# Fitting a helical minibinder to a YcfA-like protein

How can a binder cover exposed hydrophobic side chains while accommodating the charged and polar groups around them? This site on a YcfA-like protein from Chloroflexota poses that problem, with valine, leucine and tyrosine lying among arginines, glutamines and a histidine.

Target sequence: MATHDKLIAKWRNNPRDVRFEEIDRVLLRVGFTKRQRGTSHAVYTKDAYRLTIPFRQPHILPVYVRQVLQVLDELQELRDEE

Starting binder, 83 residues: HPLTPQEARYEAQDAALEEFLDGILDIAAPILQRIQDAIEEEARRGGLSPAEYKRLMKRTLLILSIVQNTRDYLIEAARRAHQ

Structure prediction before any mutation:
């Protein structure tokens, strides 16, 4: 079982307990390119998807976690329809 | 390579615009989070069908995406204007 499947399941169960580093790792692994430097927000792009997520400790806001989950779900749906 | 004085001024202007737009996103995101919390509470009370819950949650995420895309577009447009 892939490590990020466990992280994604954890995020679905508790989106209030998600660190920026977890999001960063999963997005890079699924093929997002990180483009910003020197700001309080990281920008991730893949195809038509764009996510702008703040560096926040100890946890990022759940609204961003849910956004990431929706994007991951949409990417999976595109793979399933091919 | 060190920046010319004009390039340094453009960099400062772009950084200020980015900081301003990040500030707008940082105001909008917690508000959208509170809206999602209200949707969760209504769902907990049994006041939403699963389809209604999904639609309302997707709507809040669409709004967030629009704010993010507008921010990113304006930053890129400003940087292109210096070429």
């Amino acid at each position: 079982m892939a490590t990020h499947d466990k992280l994604i399941a954890k995020w679905r169960n508790n989106p209030r307990d998600v660190r920026f580093e977890e999001i960063d790792r999963v997005l890079l692994r699924v093929g997002f390119t990180k483009r910003q430097r020197g700001t309080s927000h990281a920008v991730y792009t893949k195809d038509a998807y764009r996510l702008t997520i703040p560096f926040r400790q100890p946890h990022i806001l759940p609204v961003y976690v849910r956004q990431v989950l929706q994007v991951l779900d949409e990417l999976q749906e595109l793979r399933d329809e091919e | 390579h060190p920046l010319t004085p004009q390039e340094a001024r453009y960099e400062a202007q772009d950084a200020a615009l980015e900081e301003f737009l990040d500030g707008i996103l940082d105001i909008a995101a917690p508000i959208l989070q509170r809206i999602q919390d209200a949707i969760e509470e209504e769902a907990r009370r049994g006041g939403l069908s699963p389809a209604e819950y999904k639609r309302l949650m997707k709507r809040t995420l669409l709004i967030l995406s629009i704010v993010q895309n507008t921010r990113d577009y304006l930053i890129e447009a400003a940087r292109r204007a210096h070429q």

All structures and binding changes here come from computational prediction, with nothing measured. Two binder helices face the target. Mutations always refer to the binder, and each candidate is compared with the working design, the best so far.

## 1. D37N/Q68L

Binder Asp37 forms a salt bridge with target Arg16, while Gln68 hydrogen-bonds to target Gln67 and the Thr52 backbone. Is binding lower or higher after D37N/Q68L?

Prediction: Much lower. Asn37 has no stable partner, and Leu68 rests against target Thr52 and Tyr64 without hydrogen bonds. The lost polar links probably outweigh this packing.

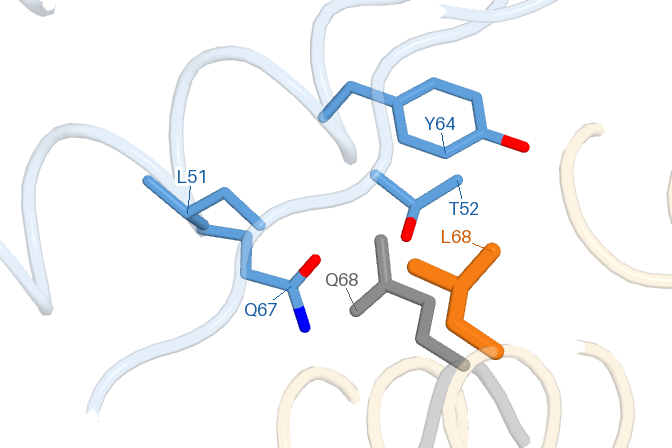
Q68L near target Thr52, Tyr64 and Gln67, with the old side chain gray, the new one orange and target residues blue. In every panel, a dashed line is a polar contact in that particular model; the discussion ignores those that don't recur across predictions.

## 2. A29Y

Binder Ala29, in the first helix, sits against target Tyr64. Is complex formation favored or disfavored by A29Y?

Prediction: Strongly disfavored. No reliable bound arrangement emerges, plausibly because an aromatic ring cannot fit where a methyl group does.

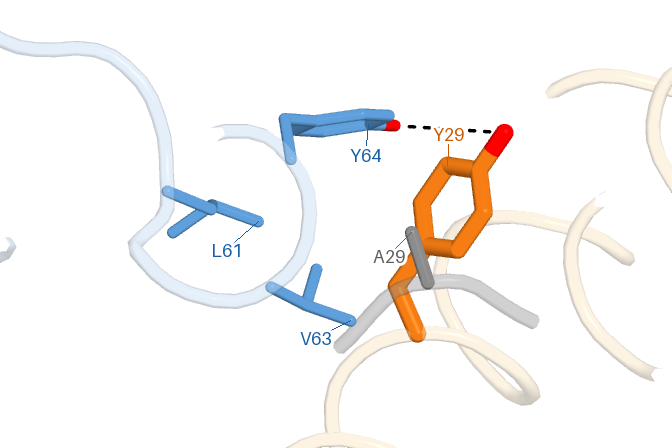
A29Y beside target Leu61, Val63 and Tyr64.

## 3. L61R/R71Y

On the binder's second helix, Leu61 contacts target Arg66, Gln67 and Gln70, and Arg71 contacts target Thr52. Does L61R/R71Y give the target a stronger partner?

Prediction: No, a weaker one. Arg61 only grazes those neighbors, while Tyr71 packs and hydrogen-bonds with target Arg37. Trading leucine packing for a positive charge near Arg66 may be the cost.

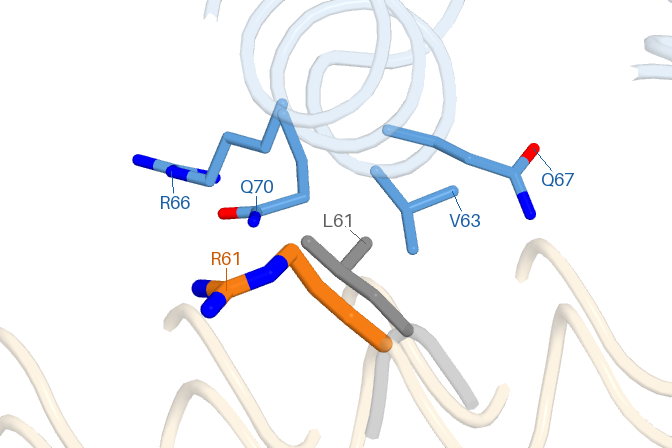
L61R with target Arg66, Gln67 and Gln70.

## 4. Q33Y/E40I

Binder Gln33 touches target Pro62 and Val63, hydrogen-bonding to the latter's backbone, and Glu40 pairs with target Arg66. Would one anticipate weaker binding from Q33Y/E40I?

Prediction: No, comparable binding. Tyr33 keeps the Pro62 contact and hydrogen-bonds to target Arg16, while Ile40 hardly reaches Arg66. Gains may offset losses, and neither mutation is kept.

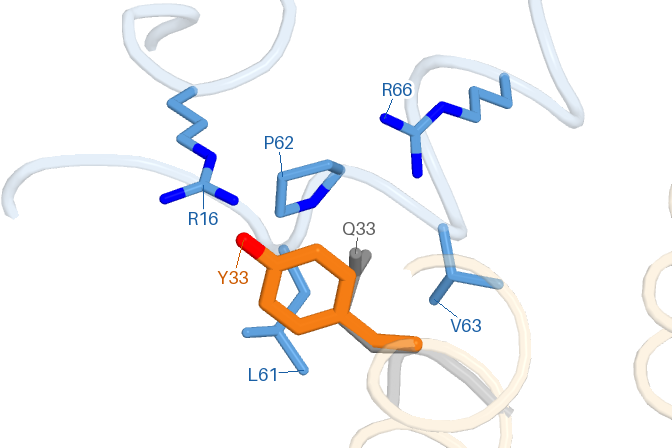
Q33Y among target Arg16, Pro62 and Val63.

## 5. A29V/D72S

Binder Ala29 meets target Tyr64, while Asp72 forms a salt bridge with target Arg50 and a hydrogen bond with Thr52. True or false: A29V/D72S would favor binding?

Prediction: False, it would disfavor binding. Val29 still meets Tyr64, but Ser72 loses both polar links, and first-helix contacts with target His41 and Leu61 disappear. Added bulk or lost charge could be responsible.

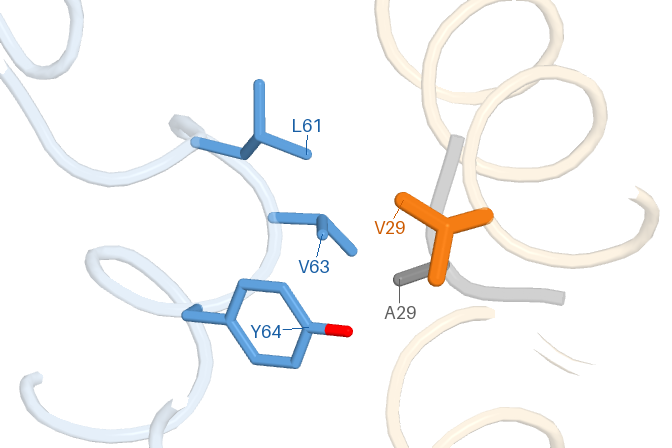
A29V beside target Leu61, Val63 and Tyr64.

## 6. E40D/E76K

Binder Glu40 pairs with target Arg66, whereas Glu76 has no regular partner. Is binding lower or higher after E40D/E76K?

Prediction: Higher, and this becomes the working design. Asp40 keeps the salt bridge, while Lys76 lies near the like-charged target Arg50. The shorter, less flexible acid seems the likelier benefit, though it is not tested alone.

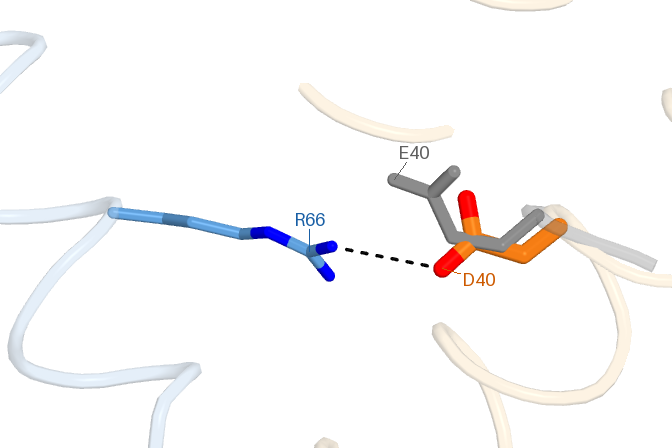
E40D opposite target Arg66.

## 7. P2E/K76E

Binder Pro2 lies in a loop without lasting target contact, and Lys76 sits near target Arg50. Is complex formation favored or disfavored by P2E/K76E?

Prediction: Favored, so both mutations carry forward. Neither glutamate makes a steady contact. Relief of repulsion may help, as may a more negative binder facing an arginine-rich site.

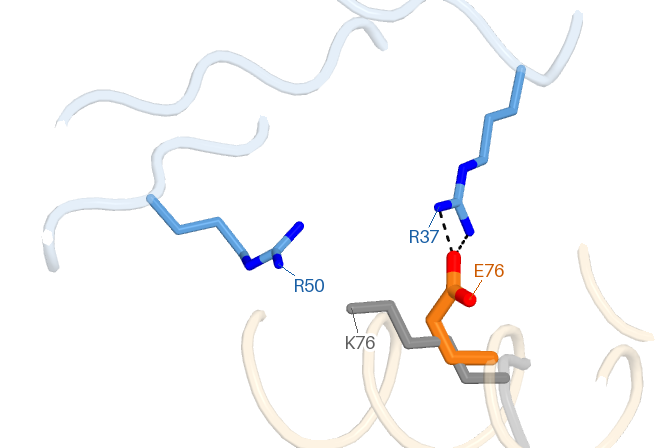
K76E with target Arg37 and Arg50.

## 8. R9L/D40E

Binder Arg9 has no stable target contact, and Asp40 pairs with target Arg66. Does R9L/D40E give the target a stronger partner?

Prediction: No, a far weaker one. Leu9 stays unengaged, Glu40 retains the bridge, and packing against target Val63 passes from binder Gln36 to Gln33. This fits a preference for Asp40, but the contacts do not explain so large a drop.

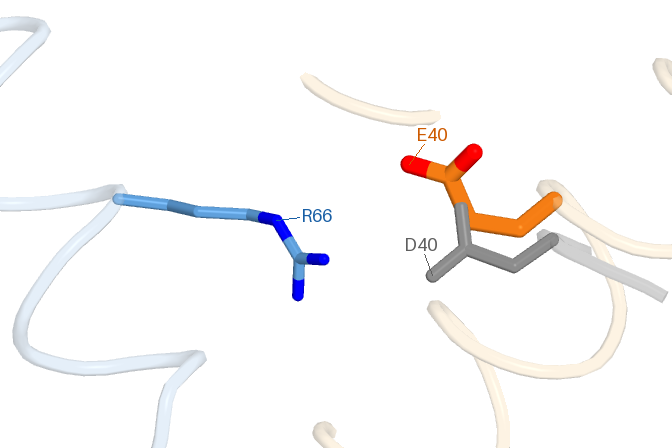
D40E opposite target Arg66.

## 9. D26T/I75D

Binder Asp26 hydrogen-bonds to target His41, while Ile75 has no consistent target partner. Would one anticipate weaker binding from D26T/I75D?

Prediction: Yes, much weaker. The binder cannot be placed with confidence. Threonine may fail to hold His41, or aspartate, a poor helix former, may unsettle the second helix.

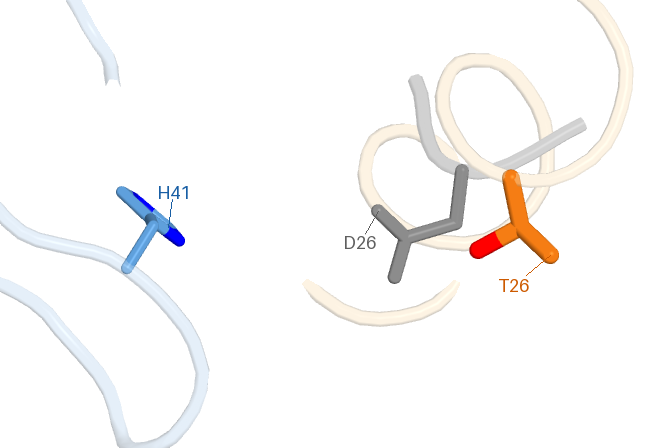
D26T beside target His41.

## 10. D37L

Binder Asp37 pairs with Arg16 in a target loop. True or false: D37L would favor binding?

Prediction: False, it would disfavor binding. Leu37 merely brushes Arg16. This single mutation suggests that the charge pair matters, consistent with the earlier candidate carrying Asn37.

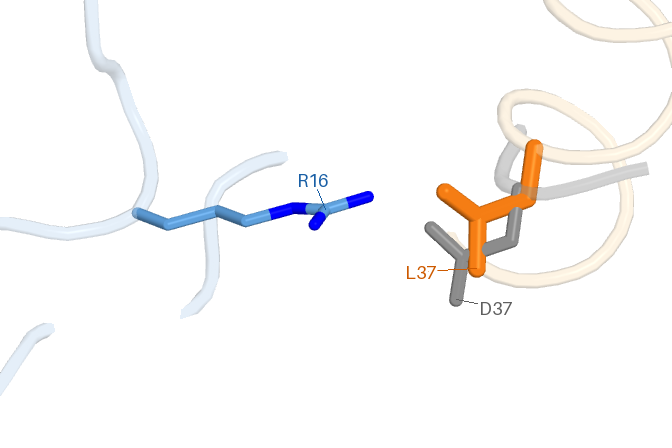
D37L opposite target Arg16.

## 11. D22L/L32V

Binder Asp22 hydrogen-bonds to target Ser40 and lies against His41, while Leu32 skims target Val63. Is binding lower or higher after D22L/L32V?

Prediction: Much lower. Leu22 and Val32 pack against His41 and Val63 respectively, but binder Arg71 and Asp72 lose their hold on target Thr52. A shift in how the helices sit may be responsible.

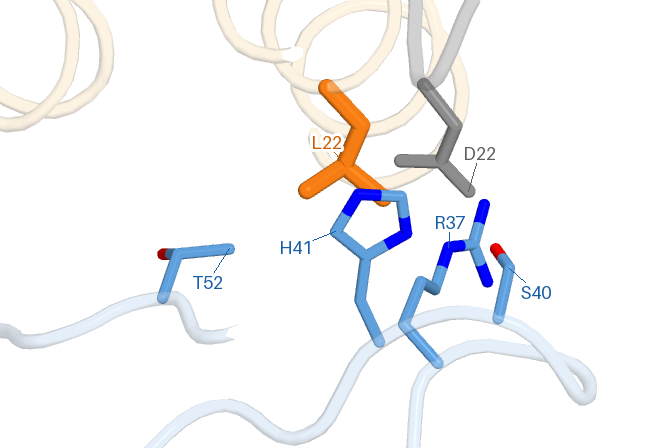
D22L among target Arg37, Ser40 and His41.

## 12. D26H/E76W

Binder Asp26 hydrogen-bonds to target His41, and Glu76 lacks a steady partner. Is complex formation favored or disfavored by D26H/E76W?

Prediction: Strongly disfavored. Neither new ring settles on the target, and the second helix loses packing against target Arg50 and Thr52. Both Asp26 replacements fare badly, suggesting that its hydrogen bond matters, though neither is tested alone.

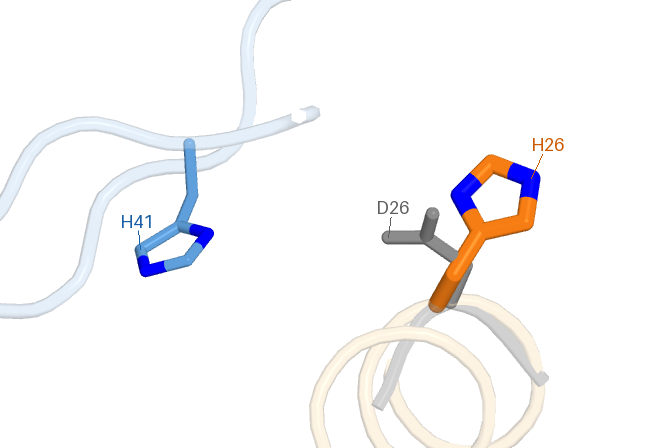
D26H beside target His41.

## 13. K58I/R71K

Binder Lys58 grazes target Gln70, and Arg71 rests on target Thr52. Does K58I/R71K give the target a stronger partner?

Prediction: No, a weaker one. Ile58 remains peripheral. Lys71 hydrogen-bonds to Thr52, but binder Asp72 and Asp22 lose their bonds to target Thr52 and Ser40, possibly a poor exchange.

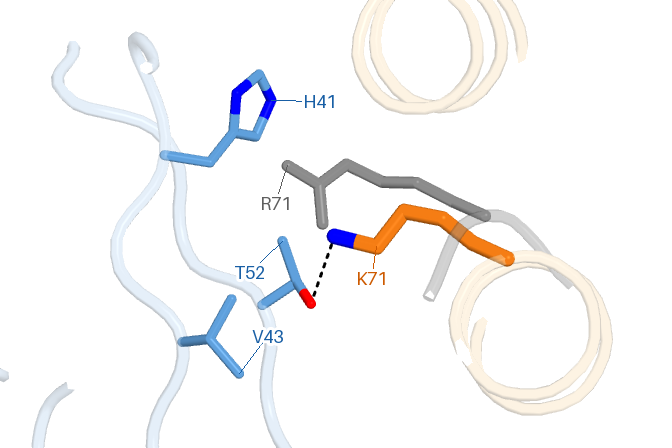
R71K near target His41, Val43 and Thr52.

## 14. R71I

Binder Arg71 lies against Thr52 on a target strand. Would one anticipate weaker binding from R71I?

Prediction: No, better binding, and the mutation joins the working design. Ile71 only brushes target Arg37, which now forms salt bridges with binder Asp22 and Asp72. Binder Leu25 gains packing on Thr52, although Asp22 and Asp72 again lose their hydrogen bonds. Removing a positive charge probably lets Arg37 approach the acids. The similarly uncharged Tyr71 also comes with an Arg37 bridge, but L61R may mask any benefit there.

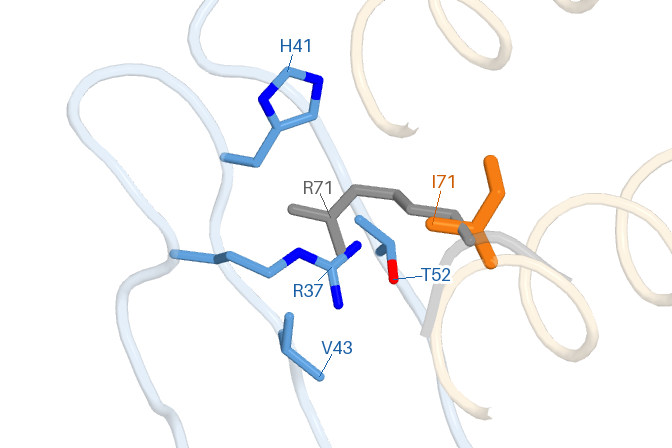
R71I near target Arg37, His41 and Thr52.

## 15. L25D/M57Q

Binder Leu25 packs against target Thr52, while Met57 lightly touches target Arg66. True or false: L25D/M57Q would favor binding?

Prediction: False, it would strongly disfavor binding. Gln57 stays marginal. Asp25 hydrogen-bonds to target His41 and Tyr64 and contacts Pro54, but binder Asp22 loses its bridge to target Arg37. The new bonds may not repay the cost of stripping water from a carboxylate.

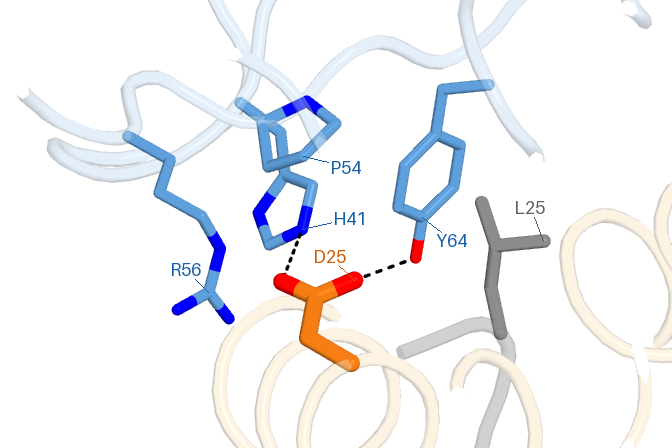
L25D, with the old binder overlaid on the new pose, near target His41, Pro54 and Tyr64.

## 16. Q36Y/Q68H

Binder Gln36 contacts target Val63 and hydrogen-bonds to Arg66, while Gln68 bonds to target Gln67 and the Thr52 backbone. Is binding lower or higher after Q36Y/Q68H?

Prediction: Much lower. Tyr36 lies against Val63 and Arg66, and His68 touches Thr52 and hydrogen-bonds to target Tyr64. The original hydrogen bonds vanish, suggesting that these rings cannot reproduce the amides' geometry.

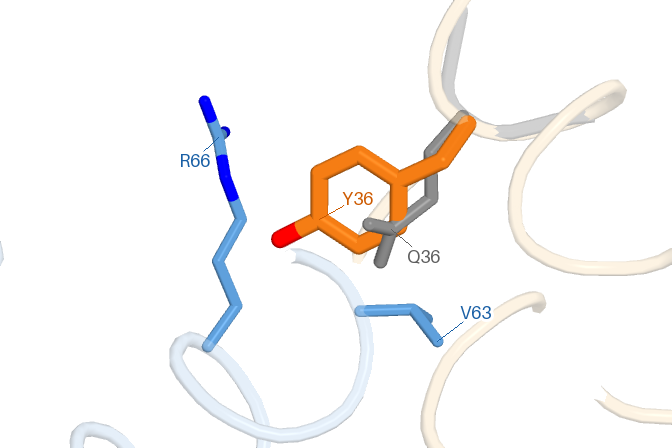
Q36Y beside target Val63 and Arg66.

## 17. D22L

Binder Asp22 now pairs with target Arg37 and rests against His41. Is complex formation favored or disfavored by D22L alone?

Prediction: Neither, it is essentially unaffected, and Asp22 stays. Leu22 packs against both residues, while binder Glu18 takes up a bridge to Arg37, probably compensating. This casts suspicion on L32V in candidate 11, although that candidate also carries Arg71.

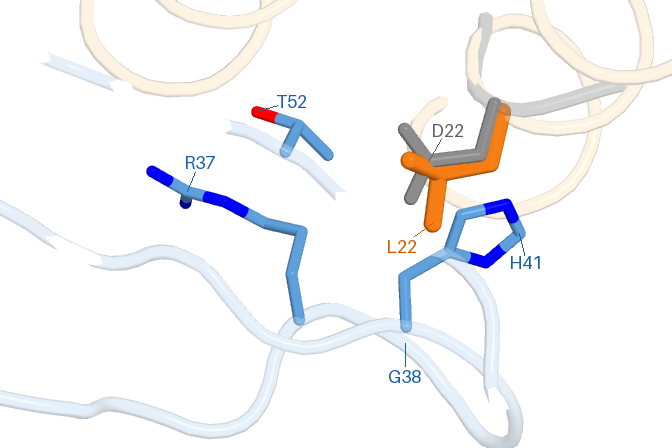
D22L among target Arg37, Gly38 and His41.

## What this target wants from a binder

The best design is candidate 14, which carries P2E/E40D/R71I relative to the start. It is predicted to bind far better, with a confidently modelled interface.

Final sequence: HELTPQEARYEAQDAALEEFLDGILDIAAPILQRIQDAIDEEARRGGLSPAEYKRLMKRTLLILSIVQNTIDYLIEAARRAHQ

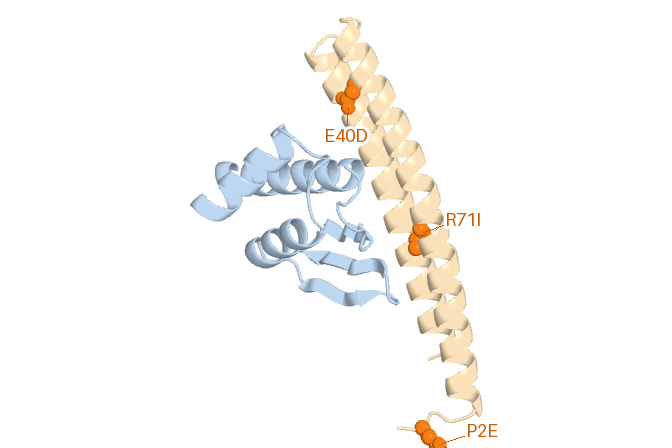
The final complex, with the target pale blue, the binder pale orange and side chains that differ from the start as orange spheres.

The predictions favor acids facing the target's arginines: binder Asp37 for Arg16, Asp40 for Arg66, Asp72 and Glu76 for Arg50, and Asp22 and Asp72 for Arg37. Position 22 also tolerates leucine in the final design, where another acid can reach Arg37.

Between these charges, they favor a small Ala29 against target Tyr64, with binder Leu25 on target Thr52 and binder Leu61 along the target helix. Binder Leu64 also packs there but is untested. Binder Asp26, Gln36 and Gln68 supply hydrogen bonds that appear worth preserving, although that evidence comes from paired mutations.

The predictions argue against bulk at binder position 29, charges in place of the packing leucines, and positive side chains near the target's arginines, most clearly at position 71, where isoleucine is preferred.